# Mutational analysis of a nanobody designed against an iron-sulfur cluster biosynthesis family protein

The target is an iron-sulfur cluster biosynthesis family protein from Anaerobacillus.

Target sequence: MQITFSIDAQNYLNGLINKDEIFVLFYDTEDCGCAVNGIPLLNIELESSKGDLVKIDTNAFELYMFKKDMIFFDDDMRIHYENNQLRLSSDFQIYTPNLAVRRMERH

Starting nanobody, numbered sequentially along the chain: EVQLVESGGGLVQAGGSLRLSCAASGSLPGIRNMGWYRQAPGKQRVVVASIDSGGTTDYSNSVKGRFTISRDNAKNTVYLQMNSLKPEDTAVYYCWLKKRSGTTYWGQGTQVTVSS

The two are predicted to dock like this:
């Protein structure tokens, strides 16, 4: 599994992330187990939070995922910056034209 | 260990061209991608161009159509052809190389100055 960031996405996200932080690609599903209702999110988390997460190969950032979330995504993905928004896609589908970026605290 | 050596910077008139070179040496297997970033005085670094191991290129919107990145696989060298240069292209240009292991290496930089 790998994620390629466009240069404009890299320059945008470099303005948001701090040195001690990582990205986590999160797939938010309802408790009903309805995978088709999931929403991908890009969380900014502390590097110290990476312990249980799976490291994803990227051309730019340190990026991680929960192992359980990986099944919702294709093996080769792209994050582009278009129309002042991040777009997450693969060759087979557009996951979202507006990938939200949030800074999350985890307990 | 990877070493990166940039060359080709200099002073050029607006509308002119320069070609930057970045030669990579050392422990080269496992290259993910290479590219260029620049830093102008008092500004943050910006990534301007990249090329991956399969030859796929990308550019920032500010340089599309003017800059072309290319790679000579036999020499482990990346080039940045910069055409139609503008005063705002004035910066120190740094080559970078990312390994699939996640390690990133940077060169010492080469100055590009575009006079009006």
């Amino acid at each position: 599994m790998q994620i390629t960031f466009s240069i404009d996405a890299q320059n945008y996200l470099n303005g948001l992330i701090n040195k001690d932080e990582i990205f986590v690609l999160f797939y938010d599903t309802e408790d009903c187990g309805c995978a088709v209702n999931g929403i991908p999110l890009l969380n900014i988390e502390l590097e110290s939070s990476k312990g249980d997460l799976v490291k994803i190969d990227t051309n730019a950032f340190e990026l991680y995922m929960f192992k359980k979330d990986m099944i919702f995504f294709d093996d080769d993905m792209r994050i582009h910056y278009e129309n002042n928004q991040l777009r997450l896609s693969s060759d087979f589908q557009i996951y979202t034209p507006n990938l939200a970026v949030r800074r999350m605290e985890r307990h | 260990e990877v070493q990166l050596v940039e060359s080709g910077g200099g002073l050029v008139q607006a509308g002119g061209s320069l070609r930057l070179s970045c030669a990579a040496s050392g422990s080269l297997p496992g290259i993910r991608n290479m590219g260029w970033y620049r830093q102008a005085p008092g500004k943050q670094r910006v990534v301007v161009a990249s090329i991956d191991s399969g030859g796929t290129t990308d550019y920032s919107n500010s340089v599309k159509g003017r800059f072309t990145i290319s790679r000579d696989n036999a020499k482990n060298t990346v080039y940045l052809q910069m055409n139609s240069l503008k005063p705002e292209d004035t910066a120190v240009y740094y080559c970078w190389l990312k390994k699939r292991s996640g390690t990133t290496y940077w060169g010492q930089g080469t100055q590009v100055t575009v006079s009006s």

Every structure and effect reported here is computed rather than measured.

## R32S

With R32S in CDR1, the nanobody is expected to be a weaker binder. Its Arg32 lies against target Asp57 and Asn59 and forms a salt bridge with the aspartate, whereas the short serine makes no lasting contact. Binder Asn33 and Lys98 also lose their hydrogen bonds to this target loop, suggesting that the arginine steadies its neighbors.

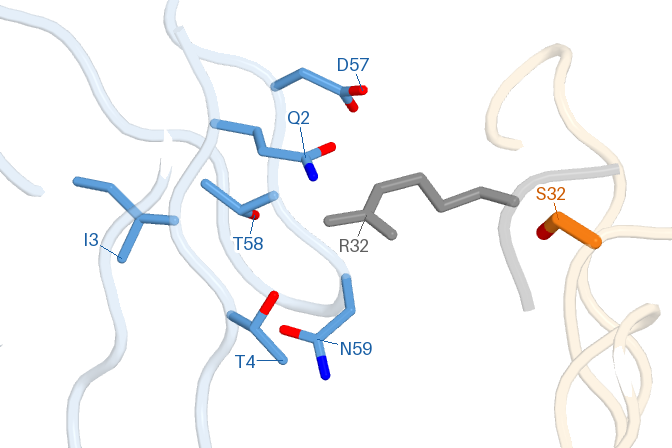
R32S near target Asp57 and Asn59, with the old side chain in gray, the new in orange and target residues in blue. Each close-up shows one of several predicted models, with close polar atoms joined by dashes; only those that persist from model to model count as bonds in the text.

## R32P and S101T

Pairing R32P with S101T in CDR3 is predicted to be deleterious. Pro32 retains none of the arginine's contacts, Thr101 loses the serine's marginal contact with target Lys55, and binder Asn33 disengages from target Asn59. The losses in CDR1 resemble those of R32S, although the two mutations cannot be separated.

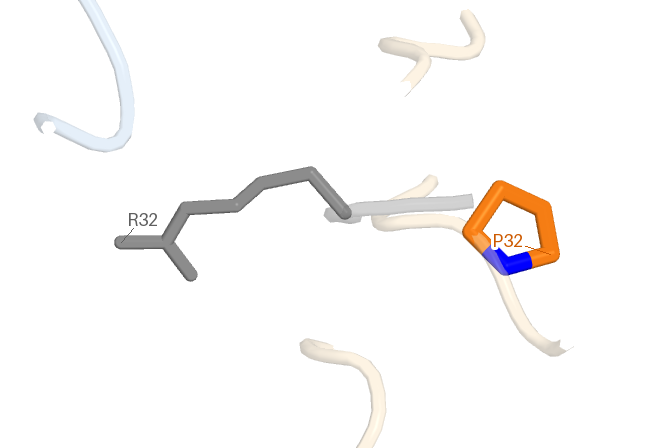
R32P, with the old binder overlaid on the new pose and no target residue near enough to draw.

## K98V

The calculation disfavors K98V in CDR3. Lys98 packs against target Asn59 and Ala60 and donates a hydrogen bond to the Ala60 backbone. Valine, shorter and lacking a side-chain donor, keeps only the Asn59 contact. New hydrogen bonds to target Thr4 and Lys55 apparently fail to offset this and other losses at binder Asn33 and Asn61.

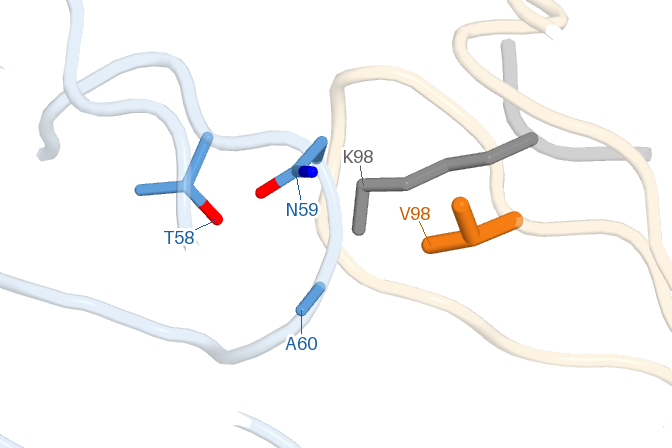
K98V beside target Thr58, Asn59 and Ala60.

## S101D

S101D is predicted to be neutral, so the starting nanobody remains the parent sequence. Ser101 only grazes target Lys55, and aspartate finds no stable partner. Elsewhere, a new hydrogen bond from binder Lys98 to the target Thr58 backbone may balance the loss of the salt bridge between binder Arg100 and target Asp57.

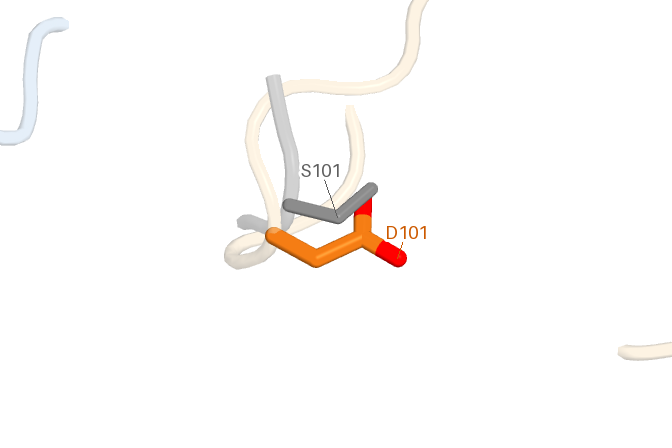
S101D, with no target residue near enough to draw.

## D58K

For D58K in CDR2, the predicted effect is strongly negative. Binder Asp58 packs against Ile7 in a target helix and hydrogen-bonds to its backbone. The variant cannot be placed reliably on the target, so its contacts are unknown. A plausible cause is that lysine, longer and oppositely charged, cannot accept a backbone hydrogen bond as a carboxylate can.

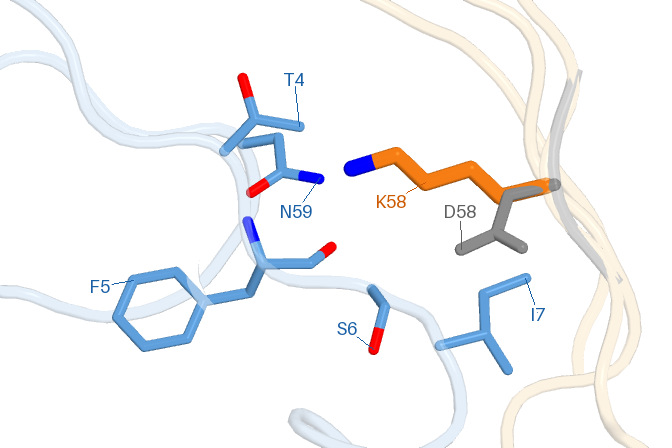
D58K overlaid on the earlier design's pose, near target Ser6 and Ile7.

## S101G

S101G comes out level with the parent sequence in the prediction and is not retained. Glycine replaces the faint contact with target Lys55 with a backbone hydrogen bond to Asp57, while binder Arg32 gains hydrogen bonds to target Gln2, Ile3 and Thr4. In exchange, binder Lys98 loses its bond to target Ala60, and binder Asn61 no longer packs against target Asp8.

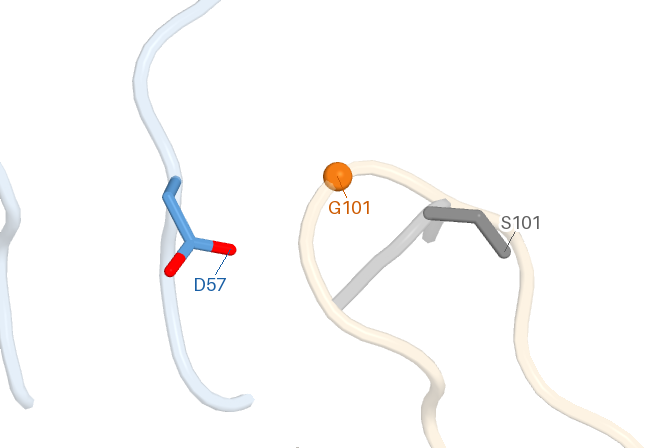
S101G beside target Asp57.

## R32F

The R32F design is expected to be a much weaker binder. No credible arrangement of the complex emerges. Phenylalanine offers bulk but no charge or hydrogen-bonding group, which probably suits it poorly to the arginine's place against target Asp57 and Asn59.

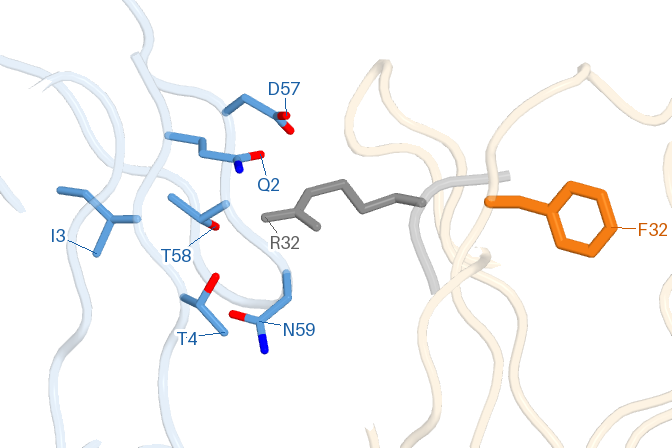
R32F overlaid on the earlier design's pose, near target Thr4, Asp57 and Asn59.

## N33V and S101G

Together, N33V in CDR1 and S101G come out ahead in the prediction, and this design becomes the parent sequence. Val33 gives up the asparagine's hydrogen bond to the target Asn59 backbone but still packs against that residue. The Gly101 backbone bonds to target Lys55 and Asp57, and binder Arg32 adds hydrogen bonds to target Ile3, Thr4 and Asp57.

Because S101G alone is neutral, the gain probably requires Val33, either independently or together with glycine. Nonpolar packing appears sufficient at position 33.

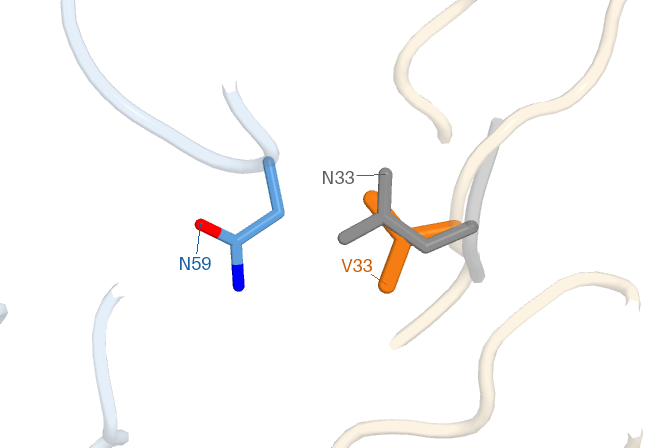
N33V beside target Asn59.

## K98R

K98R is predicted to be beneficial and is carried forward. In the parent sequence, Lys98 merely packs against target Asn59 and Ala60. Arginine preserves that packing and adds hydrogen bonds to the backbone of target Thr58 and Phe61, along with a salt bridge to Glu62. Its long side chain ends in a guanidinium group with several donors, which likely lets it engage more of the loop than lysine or valine can.

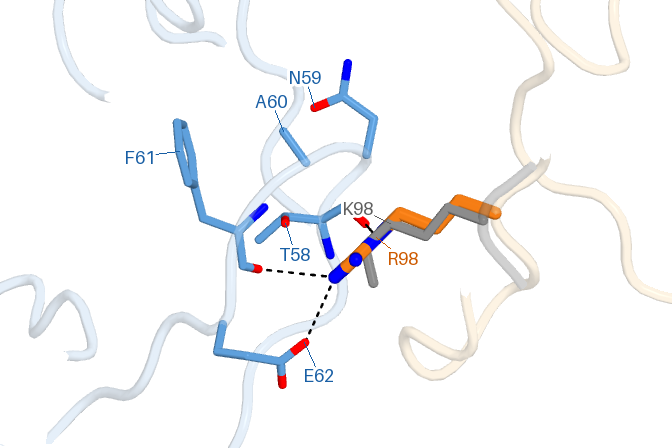
K98R alongside the target loop from Thr58 to Glu62.

## R32H

The predicted effect of R32H is negligible, and arginine stays. Histidine packs against target Thr58 and Asn59 but loses the Asp57 salt bridge and the hydrogen bonds to Ile3, Thr4 and Asp57. Binder Arg100 gains a hydrogen bond to target Gln2, perhaps in partial compensation. The salt bridge therefore seems dispensable in this background, where another polar side chain maintains contact with the loop.

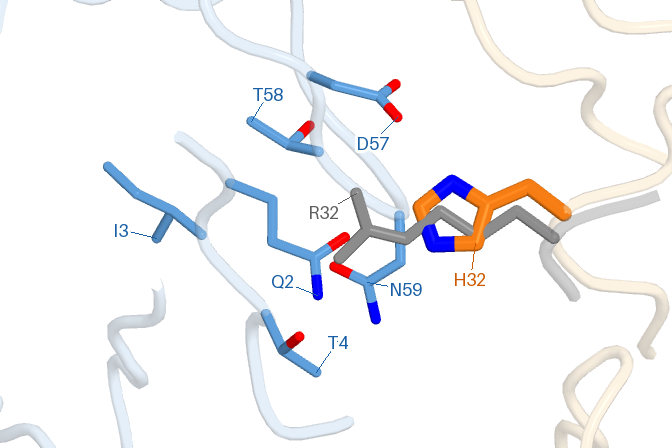
R32H near target Thr4, Asp57, Thr58 and Asn59.

## K99H

The K99H design, altered in CDR3, comes out behind in the prediction. Lys99 makes only a glancing contact with target Asp57, and histidine has no persistent partner. Binder Arg32 also loses its packing against target Gln2 and its bond to the Asp57 backbone. The cost may be indirect, or may reflect the removal of a positive charge near the aspartate.

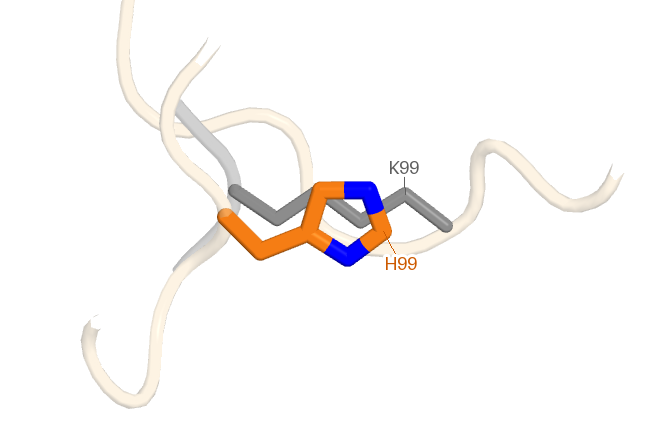
K99H, with no target residue near enough to draw.

## R100W

R100W in CDR3 is favored by the calculation and joins the parent sequence. Arg100 is by now scarcely in contact with target Asp57, whereas tryptophan packs against both Gln2 and Asp57. Binder Arg32 trades its packing on those two residues for a hydrogen bond to Gln2. The broad indole ring probably helps by covering surface that the flexible arginine leaves largely unused.

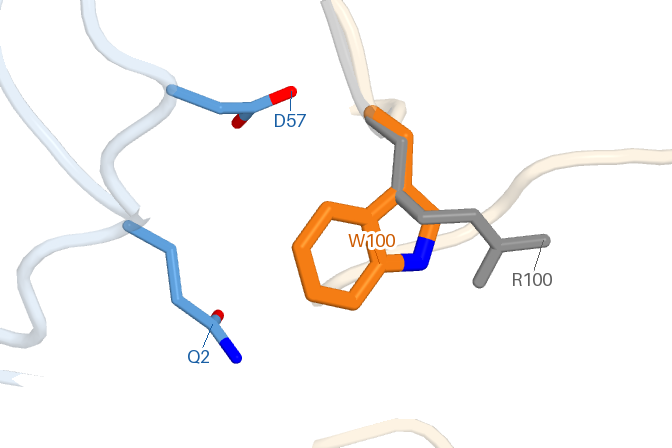
R100W beside target Gln2 and Asp57.

## R32T

R32T is predicted to be highly deleterious. In the parent sequence, Arg32 links the target strand at Gln2, Ile3 and Thr4 to the loop from Asp57 to Asn59. Threonine, like serine, seems too short to hold either. The losses extend into CDR3, where Arg98 parts from target Glu62, Trp100 from Gln2 and Gly101 from Asp57.

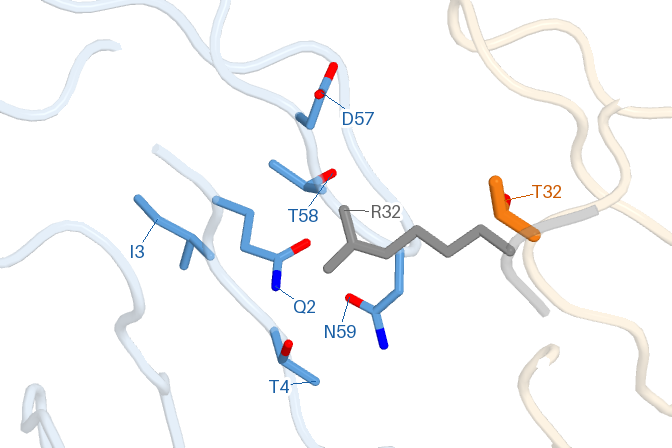
R32T near target Gln2 to Thr4 and Asp57 to Asn59.

## G101T

The calculation strongly disfavors G101T. The backbone hydrogen bonds from Gly101 to target Lys55 and Asp57 disappear, leaving threonine just brushing Lys55. Binder Arg32 also exchanges its bond to target Thr4 for one to the Thr58 backbone. A branched side chain may obstruct the close approach that glycine allows. Since serine and glycine perform alike in the starting design, this sensitivity may depend on the other retained mutations.

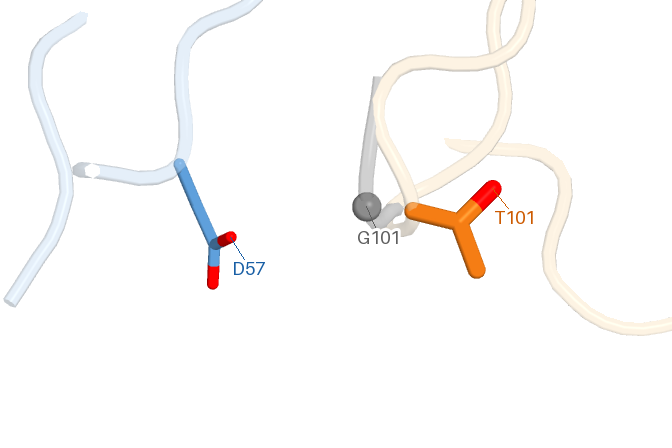
G101T beside target Asp57.

## R32H and V33N

A design combining R32H with the reversion V33N is expected to be a weaker binder. Of the arginine's many contacts, His32 keeps only the packing against target Asn59. Asn33 recovers its hydrogen bond to the Asn59 backbone in place of the valine's packing, and binder Arg98 loses its salt bridge to target Glu62. The earlier neutrality of R32H hints that the reversion contributes, but that comparison predates Trp100 and does not settle the matter.

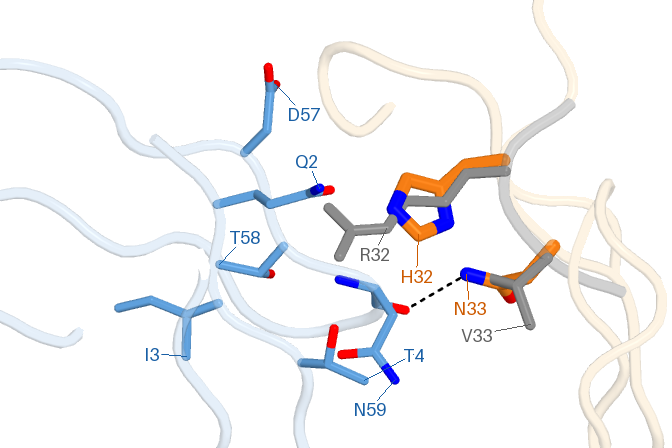
R32H and V33N near target Thr4, Asp57, Thr58 and Asn59.

## W100D

W100D has a negative predicted effect. It removes the ring that packs against target Gln2 and Asp57 and places a carboxylate close to that of Asp57. Lost packing and repulsion between like charges are both likely to contribute, even though binder Arg32 regains its packing against Asp57.

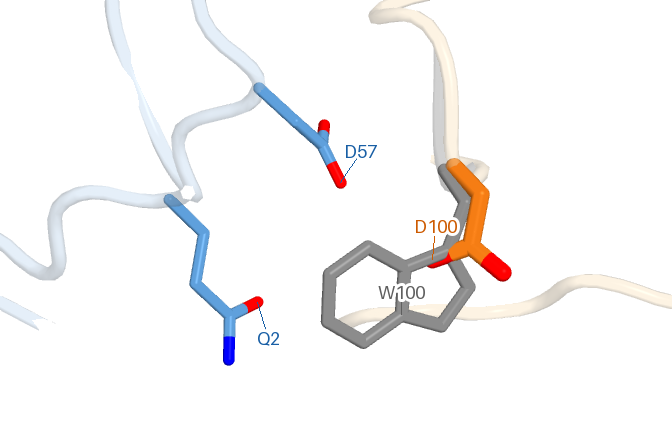
W100D beside target Gln2 and Asp57.

## Y59H and G101Y

Y59H in CDR2, made together with G101Y, comes out behind in the prediction. At binder position 59, tyrosine and histidine alike are only marginally in contact with target Ile7. Tyr101 packs against target Asp57 and keeps the backbone hydrogen bond to it, but loses the one to Lys55. That loss is a possible cause, although neither mutation is examined alone.

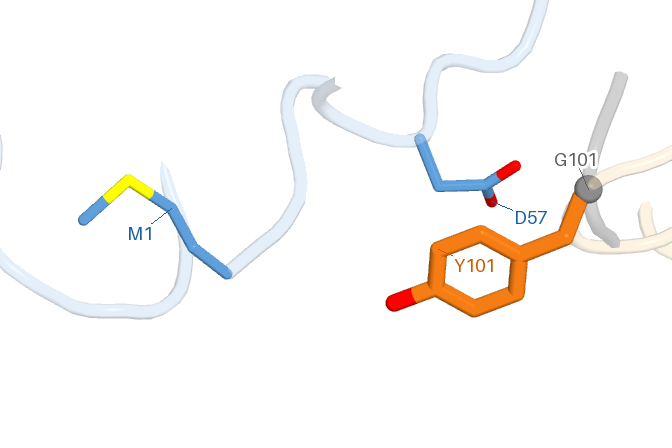
G101Y near target Met1 and Asp57.

## W96L and R98Q

The two CDR3 mutations W96L and R98Q are predicted to be severely deleterious. The modelled complex is too uncertain for contacts to be assigned. Neutral glutamine cannot reproduce the salt bridge from Arg98 to target Glu62, which may explain part of the decline. Trp96 has little contact with target Asn59 but could support the shape of CDR3, so either mutation may be responsible.

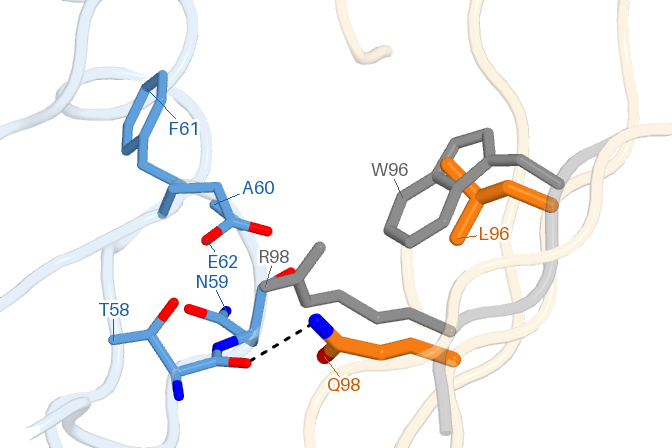
R98Q and W96L near the target loop from Thr58 to Glu62.

## Overall best design

The best design carries N33V, K98R, R100W and S101G. It is expected to be a much stronger binder than the starting nanobody, and its interface is predicted with confidence.

Final sequence: EVQLVESGGGLVQAGGSLRLSCAASGSLPGIRVMGWYRQAPGKQRVVVASIDSGGTTDYSNSVKGRFTISRDNAKNTVYLQMNSLKPEDTAVYYCWLRKWGGTTYWGQGTQVTVSS

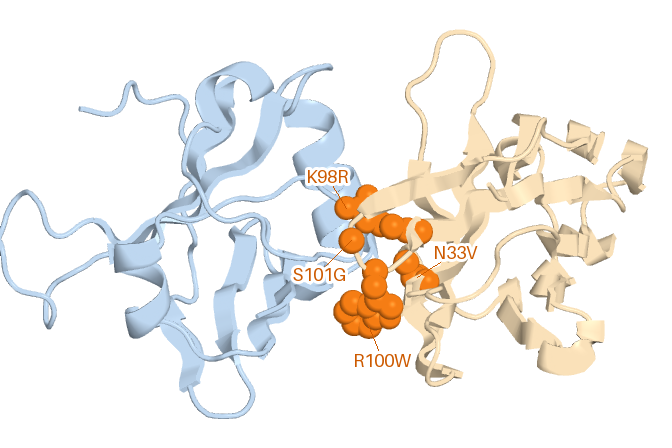
The final complex, with the target in pale blue, the binder in pale orange and side chains that differ from the start as orange spheres.

## What the predictions favor

The predictions favor a binder that grips the target loop from Lys55 to Glu62 and the adjacent strand from Gln2 to Thr4. Arginine at binder position 32 spans both, and only histidine matches it, in one background. A second arginine at 98 supplies donors for the loop backbone and a positive charge for target Glu62. Valine at 33 packs against target Asn59, tryptophan at 100 covers Gln2 and Asp57, and glycine at 101 brings the binder backbone to Lys55 and Asp57. Lysine is preferred to histidine at 99.

At the target helix, binder Asp58 bonds to the Ile7 backbone and is best preserved. Framework residues Val47 and Asn61 contact target Ile7, Asn11 and Asp8, although neither is varied here.

The calculations argue against short or purely hydrophobic side chains at binder positions 32 and 98, lysine at 58, a negative charge at 100 and, once the other mutations are in place, threonine at 101.